Target, hydrogenase maturation factor HypA from Chloroflexus aurantiacus: MHELSIAHNIVTIASDAAAEAGVDRISAVHLRIGALAGVVADALRFSFAIAAEGTPLAGAELIIEEVPVVVFCPDCNAEVTLTNPRLFRCPRCDRPCGQIVHGRELELVALETP

Starting binder: DDVEVLDIRATENRMLVVLRVRLSPNIHAIVWLFFRKDENGEWVLEKMYVLEYDDEGNSRLTIYFRARLQ

Folding the sequences together gives this model.
Amino acid sequence: MHELSIAHNIVTIASDAAAEAGVDRISAVHLRIGALAGVVADALRFSFAIAAEGTPLAGAELIIEEVPVVVFCPDCNAEVTLTNPRLFRCPRCDRPCGQIVHGRELELVALETP
Amino acid sequence: DDVEVLDIRATENRMLVVLRVRLSPNIHAIVWLFFRKDENGEWVLEKMYVLEYDDEGNSRLTIYFRARLQ
Repeated sequence: MHELSIAHNIVTIASDAAAEAGVDRISAVHLRIGALAGVVADALRFSFAIAAEGTPLAGAELIIEEVPVVVFCPDCNAEVTLTNPRLFRCPRCDRPCGQIVHGRELELVALETP
Repeated sequence: DDVEVLDIRATENRMLVVLRVRLSPNIHAIVWLFFRKDENGEWVLEKMYVLEYDDEGNSRLTIYFRARLQ
């Protein structure tokens, strides 16, 4: 499934990075996940626990930063954060804006060792 | 005082900077900064290792990088 495929990708990338750094165990994995990434955090945690078995990531915690939706508003000439991530209107001028700057991230950004 | 450069090494396309950083009176870090040149010839930070340690022998390594997941 989508979350299981992402979980296997995390394990592969994290295992390679751990080996490169000369470590054999990872205790925490830091992710940035945009509000528009289409990923359910609880499903990802469940899938990751399965994918990580028998790897250096076994038992590691996922630490997830949720990235809000940021759009460029041409009328305000500024990046603005949407307060409702499903309503693509500028919260400052209330005009439609859908030029997405942030909110689709799906990234691995740090690994902690025990 | 709070940042000491321990080493700088570079090739045409890669650079390593090693720092010792004092985070508090009792907590220090060794930081490895790995840079590469991008397609525009600009140095970008590719990854960073941070080894935090204290006076009591405790330490923790954190590996920082950025990888897009599929």

All structures and binding effects here are computational predictions, not experimental measurements.

## Design 1

Binder Tyr49 rests on the target's helix residue Ala21, while Leu69, in the binder's tail, touches target Asn9, Ile10, Leu106 and Glu107. What do Y49W and L69I do?

Prediction: Predicted binding is stronger, and this becomes the running best. Trp49 covers target Glu20 as well as Ala21, and Ile69 trades target Asn9 for Ile6, although binder residues 67 and 70 lose contacts. A broader ring or a more hydrophobic seat for the tail could explain the gain.

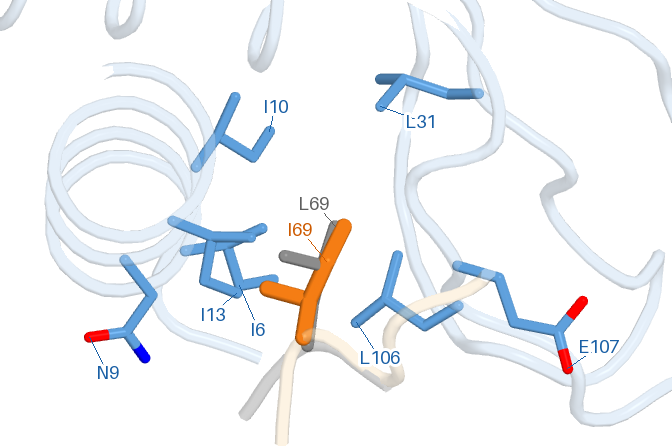
L69I, with the old side chain gray, the new one orange, and target residues including Ile6, Ile10 and Leu106 blue. In every panel, a dashed line is a polar contact in that particular model; the discussion ignores those that don't recur across predictions.

## Design 2

Neither Asn13, in a binder loop, nor Ile27, on its third strand, keeps contact with the target. How do N13K and I27R fare?

Prediction: The calculation is indifferent, and neither mutation is kept. Both new positive side chains stay off the interface, which probably explains why.

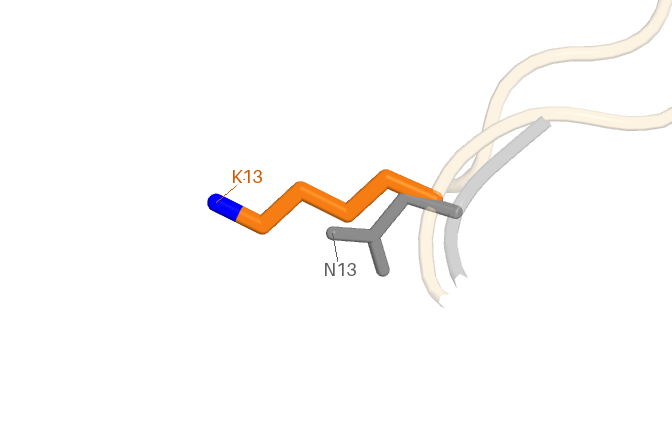
N13K, with no target residue near enough to draw.

## Design 3

Binder Asp7 lies off the interface on the first strand, and Arg60, on the fifth, forms a salt bridge with target Glu112. What follows from D7S and R60K?

Prediction: The pair is slightly favored by the calculation and carried forward. Lys60 keeps the salt bridge and also lies against Glu112, while Ser7 makes no lasting contact. The closer fit may help, but its effect is not isolated.

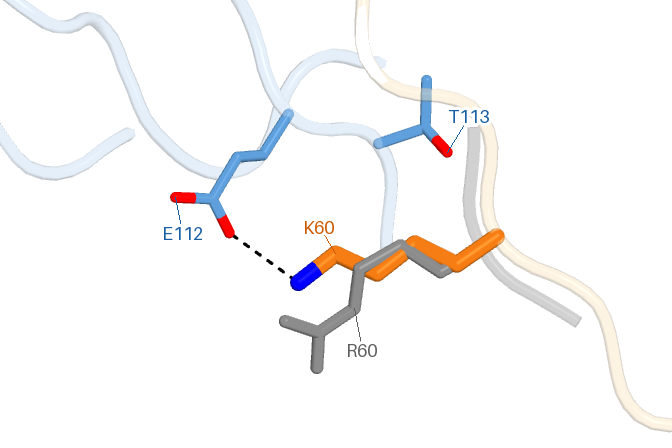
R60K beside target Glu112 and Thr113.

## Design 4

The binder's loop residue Phe65 touches target Ile13, Ala17, Leu108 and Leu111, whereas binder Arg22 and Asn26 are outside the interface. What happens with R22K, N26H and F65M?

Prediction: Predicted binding is slightly stronger, so all three join the running best. Met65 gives up target Ile13 and picks up Val109, which binder Arg66 releases. Lys22 and His26 remain uninvolved. Flexible methionine may fit this hydrophobic patch between helix and strand a little better.

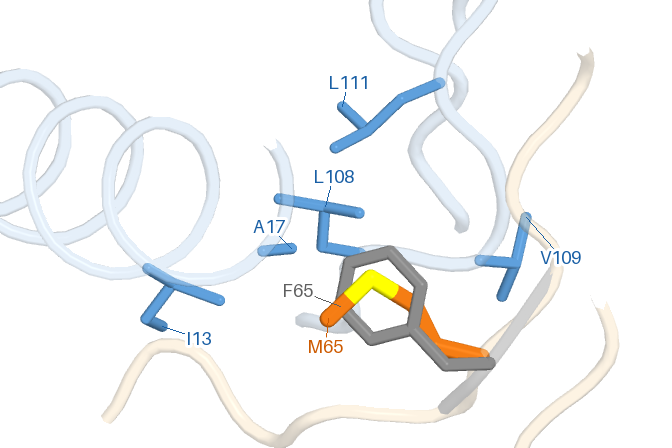
F65M among target Ile13, Ala17, Leu108, Val109 and Leu111.

## Design 5

Lys47, on the binder's fourth strand, forms a salt bridge with target Glu20; binder Ile27 has no target partner. How do I27L and K47Q compare?

Prediction: Computed binding is about the same, and the running best stands. Gln47 only grazes Glu20, and Leu27 stays clear of the target. The salt bridge appears to add little, as is common when water competes for both charges.

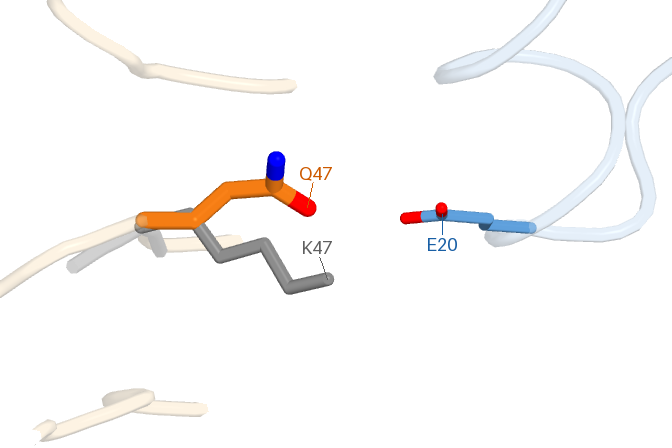
K47Q beside target Glu20.

## Design 6

Binder Arg66 pairs with target Glu107, and Ala67 shares a backbone hydrogen bond with target Leu108. Binder Ile69 nestles among target Ile6, Ile10, Leu106 and Glu107. What do R66V, A67W and I69N do?

Prediction: The calculation disfavors them, and they are dropped. Asn69 hydrogen-bonds to target Asn9 but leaves Ile6 and Ile10, Val66 loses the salt bridge, and binder Met65 loses some packing. Trp67 reaches target Asn9, Ile13 and Leu108, and binder Arg68 takes over the pairing with Glu107. Lost hydrophobic contact plausibly outweighs these additions.

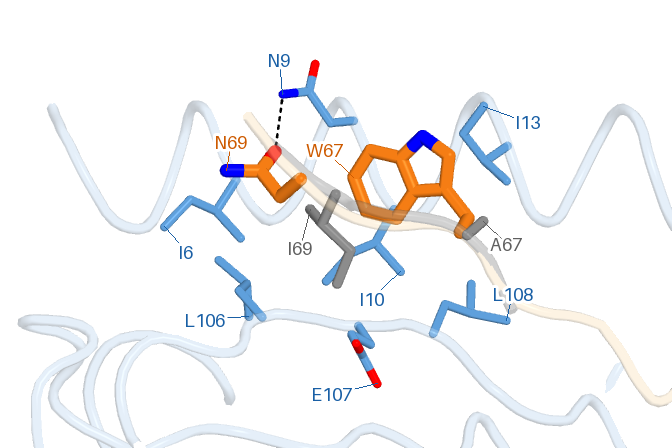
I69N and A67W near target Ile6, Asn9, Ile10, Ile13 and Leu108.

## Design 7

Binder Trp49 covers target Glu20 and Ala21, and Ile63, on the binder's fifth strand, sits between target Ala21 and Leu111. What is the effect of W49I and I63F?

Prediction: Predicted binding is weaker, leaving the running best in place. Ile49 no longer holds the target, while Phe63 keeps the old contacts and adds target Val23. Losing the ring at 49 or crowding position 63 could be responsible.

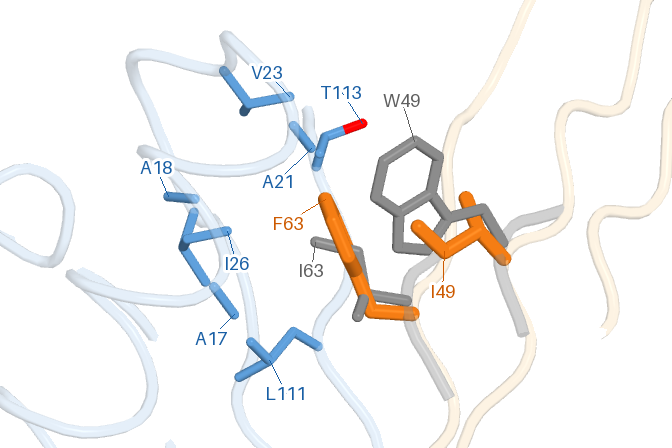
I63F and W49I near target Ala17, Ala21, Val23 and Leu111.

## Design 8

Binder Lys47 pairs with target Glu20, Thr62 skims target Leu111 and Glu112, and Ile69 occupies the target pocket formed by Ile6, Ile10 and Leu106. How do K47Y, T62Y and I69R fare?

Prediction: This design is strongly disfavored by the calculation and discarded. No reliable bound arrangement emerges, so its contacts cannot be read. A charged arginine in a hydrophobic pocket is a reasonable suspect, though either tyrosine may contribute.

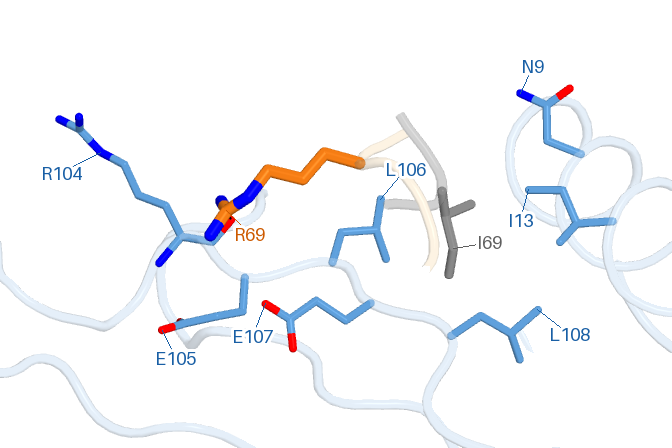
I69R with target Asn9, Ile13, Leu106 and Glu107.

## Design 9

Binder Ala67 meets target Leu108 through its backbone, and the terminal Gln70 brushes target Asn9 and Leu106. What comes of A67Y and Q70Y?

Prediction: Modelled binding weakens, and neither is kept. Tyr67 reaches target Ile13 and Tyr70 makes a backbone hydrogen bond to target Asn9, but binder Ile69 loses its own bond to Asn9 and its contact with target Ile6. The two rings together may unsettle the tail.

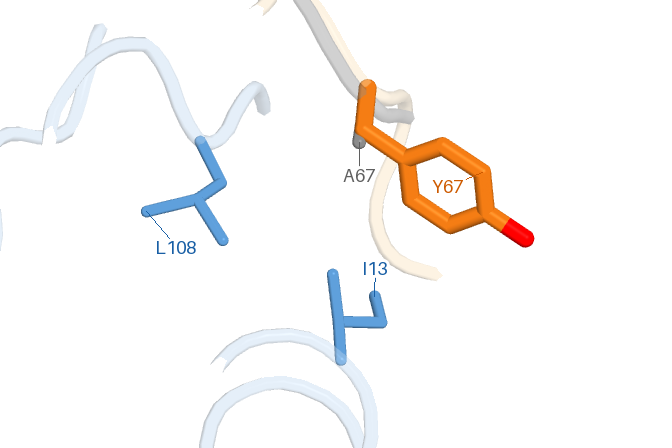
A67Y beside target Ile13 and Leu108.

## Design 10

Binder Trp49 lies on target Glu20 and Ala21, Lys60 pairs with target Glu112, and Ile69 fills the pocket by target Ile10. What if W49Y, K60R and I69L restore the starting residues?

Prediction: Predicted binding is slightly weaker, so the running best holds. Tyr49 loses Glu20, and Arg60 keeps its salt bridge without the packing. Leu69 still fills the pocket, while binder Arg66 loses its bridge to target Glu107. This modestly supports Trp49, Lys60 and Ile69 as a group.

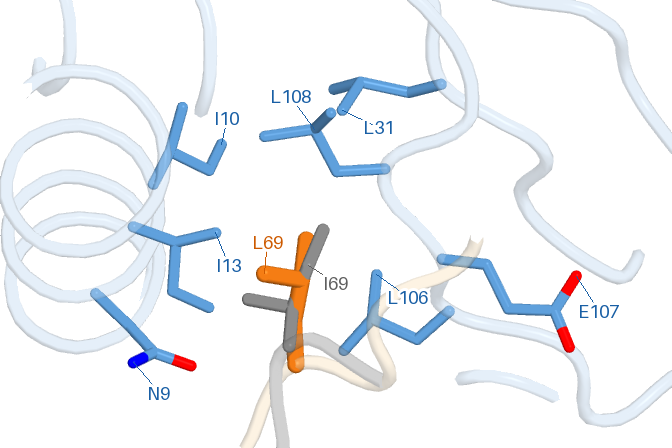
I69L among target Asn9, Ile10, Leu31 and Leu106.

## Design 11

Binder Met65 touches target Ala17, Leu108, Val109 and Leu111. Its neighbor Arg66 pairs with target Glu107 but sits near the target's similarly charged Arg32. What do M65L and R66W change?

Prediction: Expected binding hardly moves, and the mutations are left behind. Leu65 keeps most of the hydrophobic patch, while Trp66 lies on Val109 and forms backbone hydrogen bonds with Leu108 and Val109. These contacts, and relief from charge repulsion, may offset the lost salt bridge.

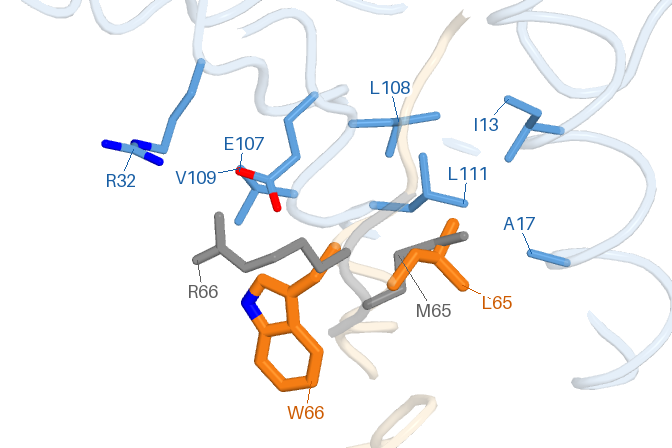
M65L and R66W near target Ala17, Arg32, Glu107 and Val109.

## Design 12

Leu61, on the binder's fifth strand, makes backbone hydrogen bonds with target Thr113, and binder Gln70 lightly contacts target Asn9 and Leu106. How do L61Y and Q70S compare?

Prediction: The pair is disfavored by the calculation and set aside. Tyr61 keeps those bonds and presses against target Val23 and Thr113, while Ser70 meets target Met1. However, binder Arg66 loses its salt bridge and Ile69 slips off target Ile6. Similar losses are tolerated in design 11, so the cause is unclear.

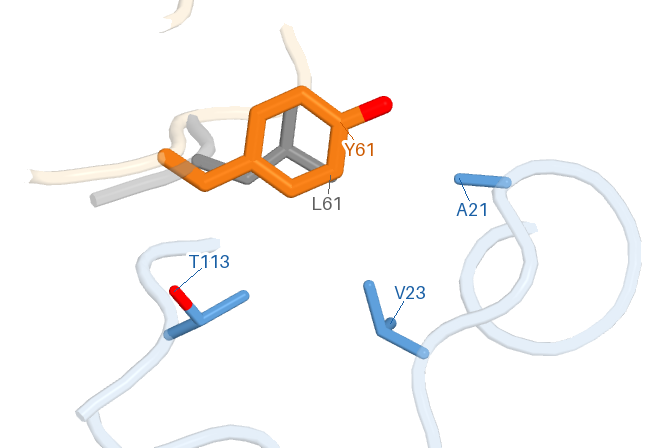
L61Y beside target Ala21, Val23 and Thr113.

## Design 13

Binder Glu12 and His28 lie off the interface, while Lys47 pairs with target Glu20. What results from E12K, H28R and K47P?

Prediction: There is no clear change in predicted binding, and the running best stays. None of the new residues keeps contact with the target. The bridge to Glu20 again seems dispensable, even with proline, usually an awkward strand residue, in lysine's place.

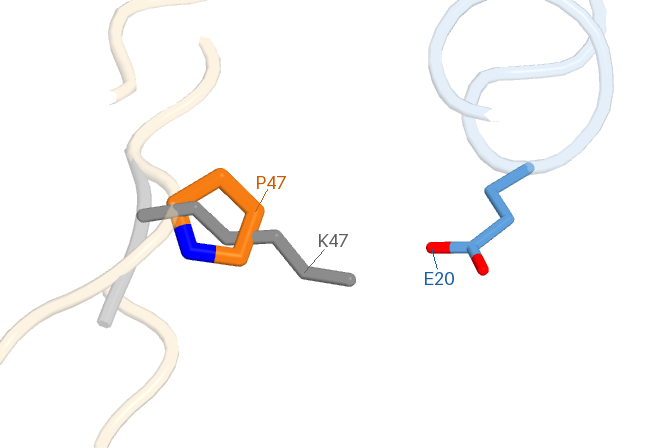
K47P with target Glu20.

## Design 14

Binder Trp49 covers target Glu20 and Ala21, while Leu61 and Ala67 bond through their backbones to target Thr113 and Leu108, respectively. What happens with W49Y, L61H and A67Y?

Prediction: Predicted binding is far weaker, and nothing is kept. His61 adds contacts with target Val23 and Thr113, and Tyr67 with target Ile13. Yet Tyr49 loses Glu20, binder Lys60 parts from target Glu112, and Ile69 leaves target Ile6. Loosening at both ends of the paired stretch may explain the drop.

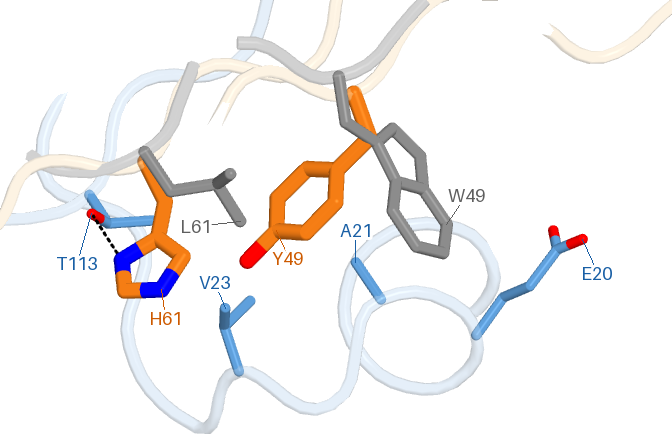
L61H and W49Y near target Glu20, Ala21, Val23 and Thr113.

## Design 15

On the binder's sixth strand, Arg66 forms a salt bridge with target Glu107, and Ala67 bonds to the backbone of target Leu108. What do R66K and A67F do?

Prediction: The calculation neither favors nor disfavors them, so the running best remains. Lys66 touches Glu107 without a salt bridge, and Phe67 gains target Ile13 as binder Ile69 loses target Ile6 and Asn9. Gains and losses may cancel, and a ring at 67 is evidently not always costly.

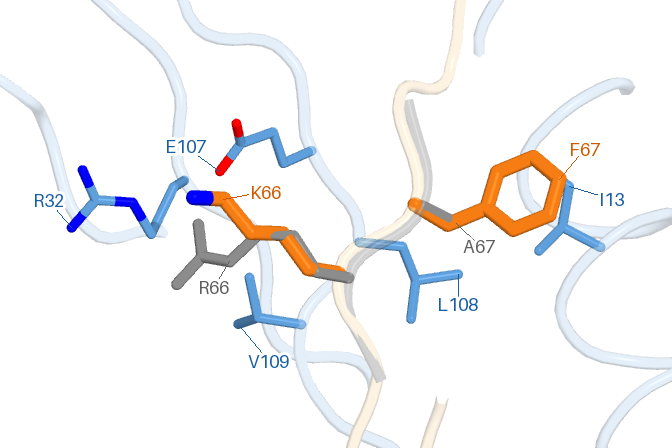
A67F and R66K near target Ile13, Arg32, Glu107 and Leu108.

## Design 16

Binder Ile63 fits between target Ala21 and Leu111, and Ile69 sits against target Ile6, Ile10, Leu106 and Glu107. How do I63W and I69Y fare?

Prediction: Computed binding is much weaker, and both are rejected. The binder cannot be placed on the target with confidence. Tryptophan may be too large for its site, or tyrosine's hydroxyl may suit the pocket poorly, but there are no dependable contacts to decide between them.

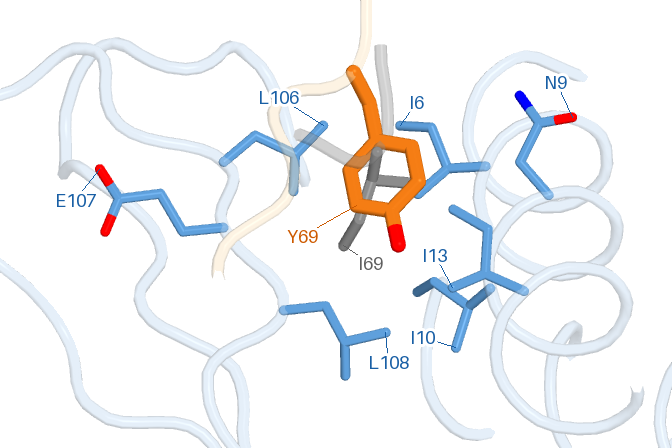
I69Y with target Ile6, Ile10, Ile13 and Leu106.

## Design 17

The binder's loop residues Asn13 and Pro25 have no target partners, while Lys60 lies against target Glu112 in a salt bridge. What follows from N13E, P25E and K60R?

Prediction: Predicted binding is essentially level, and the running best is retained. The new glutamates stay off the interface, Arg60 keeps the bridge, and binder Arg66 loses its own to target Glu107. Any advantage of lysine over arginine at 60 therefore looks small.

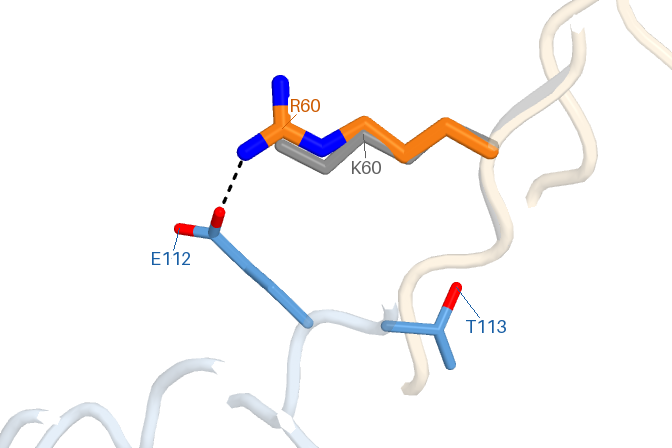
K60R beside target Glu112 and Thr113.

## Design 18

Binder Ala67 bonds to target Leu108, Ile69 occupies the pocket by target Ile6 and Ile10, and Gln70 grazes target Asn9 and Leu106. What is the effect of A67K, I69F and Q70V?

Prediction: The calculation finds a near tie, and the mutations are not adopted. Phe69 keeps the pocket contacts and extends to target Leu31, Ile33 and Leu108. Lys67 rests on target Ile13, and Val70 on target Leu106. The pocket seems to accept a nonpolar ring, although the added contacts bring no net gain.

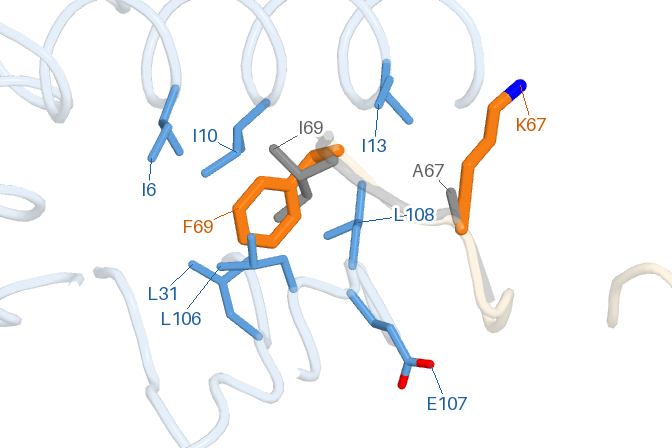
I69F and A67K among target Ile6, Ile10, Ile13, Leu31 and Leu106.

## Design 19

Binder Met65 spans target Ala17, Leu108, Val109 and Leu111, Arg66 pairs with target Glu107, and Ile69 touches target Ile6, Ile10 and Leu106. What do M65V, R66H and I69Q do?

Prediction: They are heavily disfavored by the calculation and dropped. Val65 falls short of Ala17 and Val109, His66 only skims the target, and Gln69 loses Ile6, although binder Arg68 picks up Glu107. A shorter side chain at 65 and a polar one at 69 probably weaken both hydrophobic anchors.

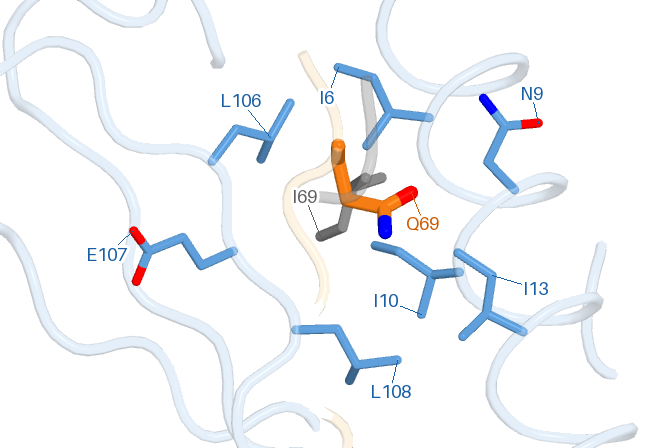
I69Q among target Ile6, Asn9, Ile10 and Leu106.

## The overall picture

Design 4 is the overall best, with far stronger predicted binding than the start and a confidently modelled interface. It carries D7S, R22K, N26H, Y49W, R60K, F65M and L69I.

Its sequence: DDVEVLSIRATENRMLVVLRVKLSPHIHAIVWLFFRKDENGEWVLEKMWVLEYDDEGNSKLTIYMRARIQ

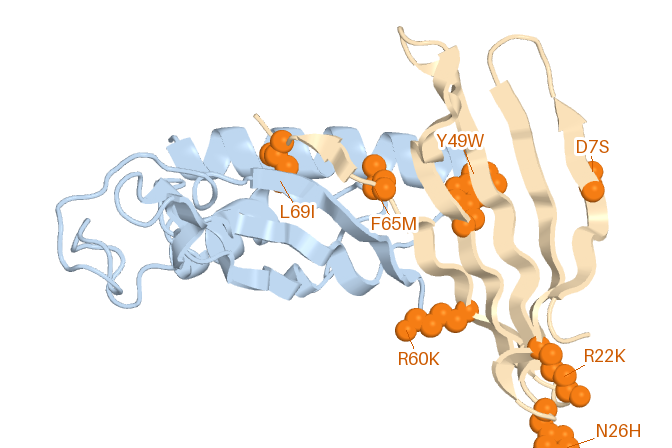
The final complex, with the target pale blue, the binder pale orange, and side chains that differ from the start as orange spheres.

The predictions favor a binder whose residues 61, 63, 65, 67 and 69 pair backbone to backbone with the target strand from Leu106 to Thr113, while the side chains at 63, 65 and 69 fill the hydrophobic space between that strand and the neighboring helix. Since mutations always come in groups, preferences at single positions are inferences.

At binder position 69, the calculation favors a nonpolar side chain: isoleucine, with leucine and phenylalanine as plausible alternatives. Every design with asparagine, glutamine, arginine or tyrosine there is disfavored. Position 65 suits methionine or leucine, which reach target Ala17. Positions 63 and 61 do best with isoleucine and leucine, respectively, and rings there appear only in disfavored designs. Position 49 suits tryptophan, broad enough to cover target Glu20 and Ala21.

Lysine or arginine at binder position 60 complements target Glu112, whereas the salt bridges from 47 and 66 appear replaceable. Alanine suffices at 67, and changes away from the interface show no clear benefit of their own. Above all, the predictions favor keeping the hydrophobic anchors seated, and avoiding polar groups in their place or added bulk that dislodges them.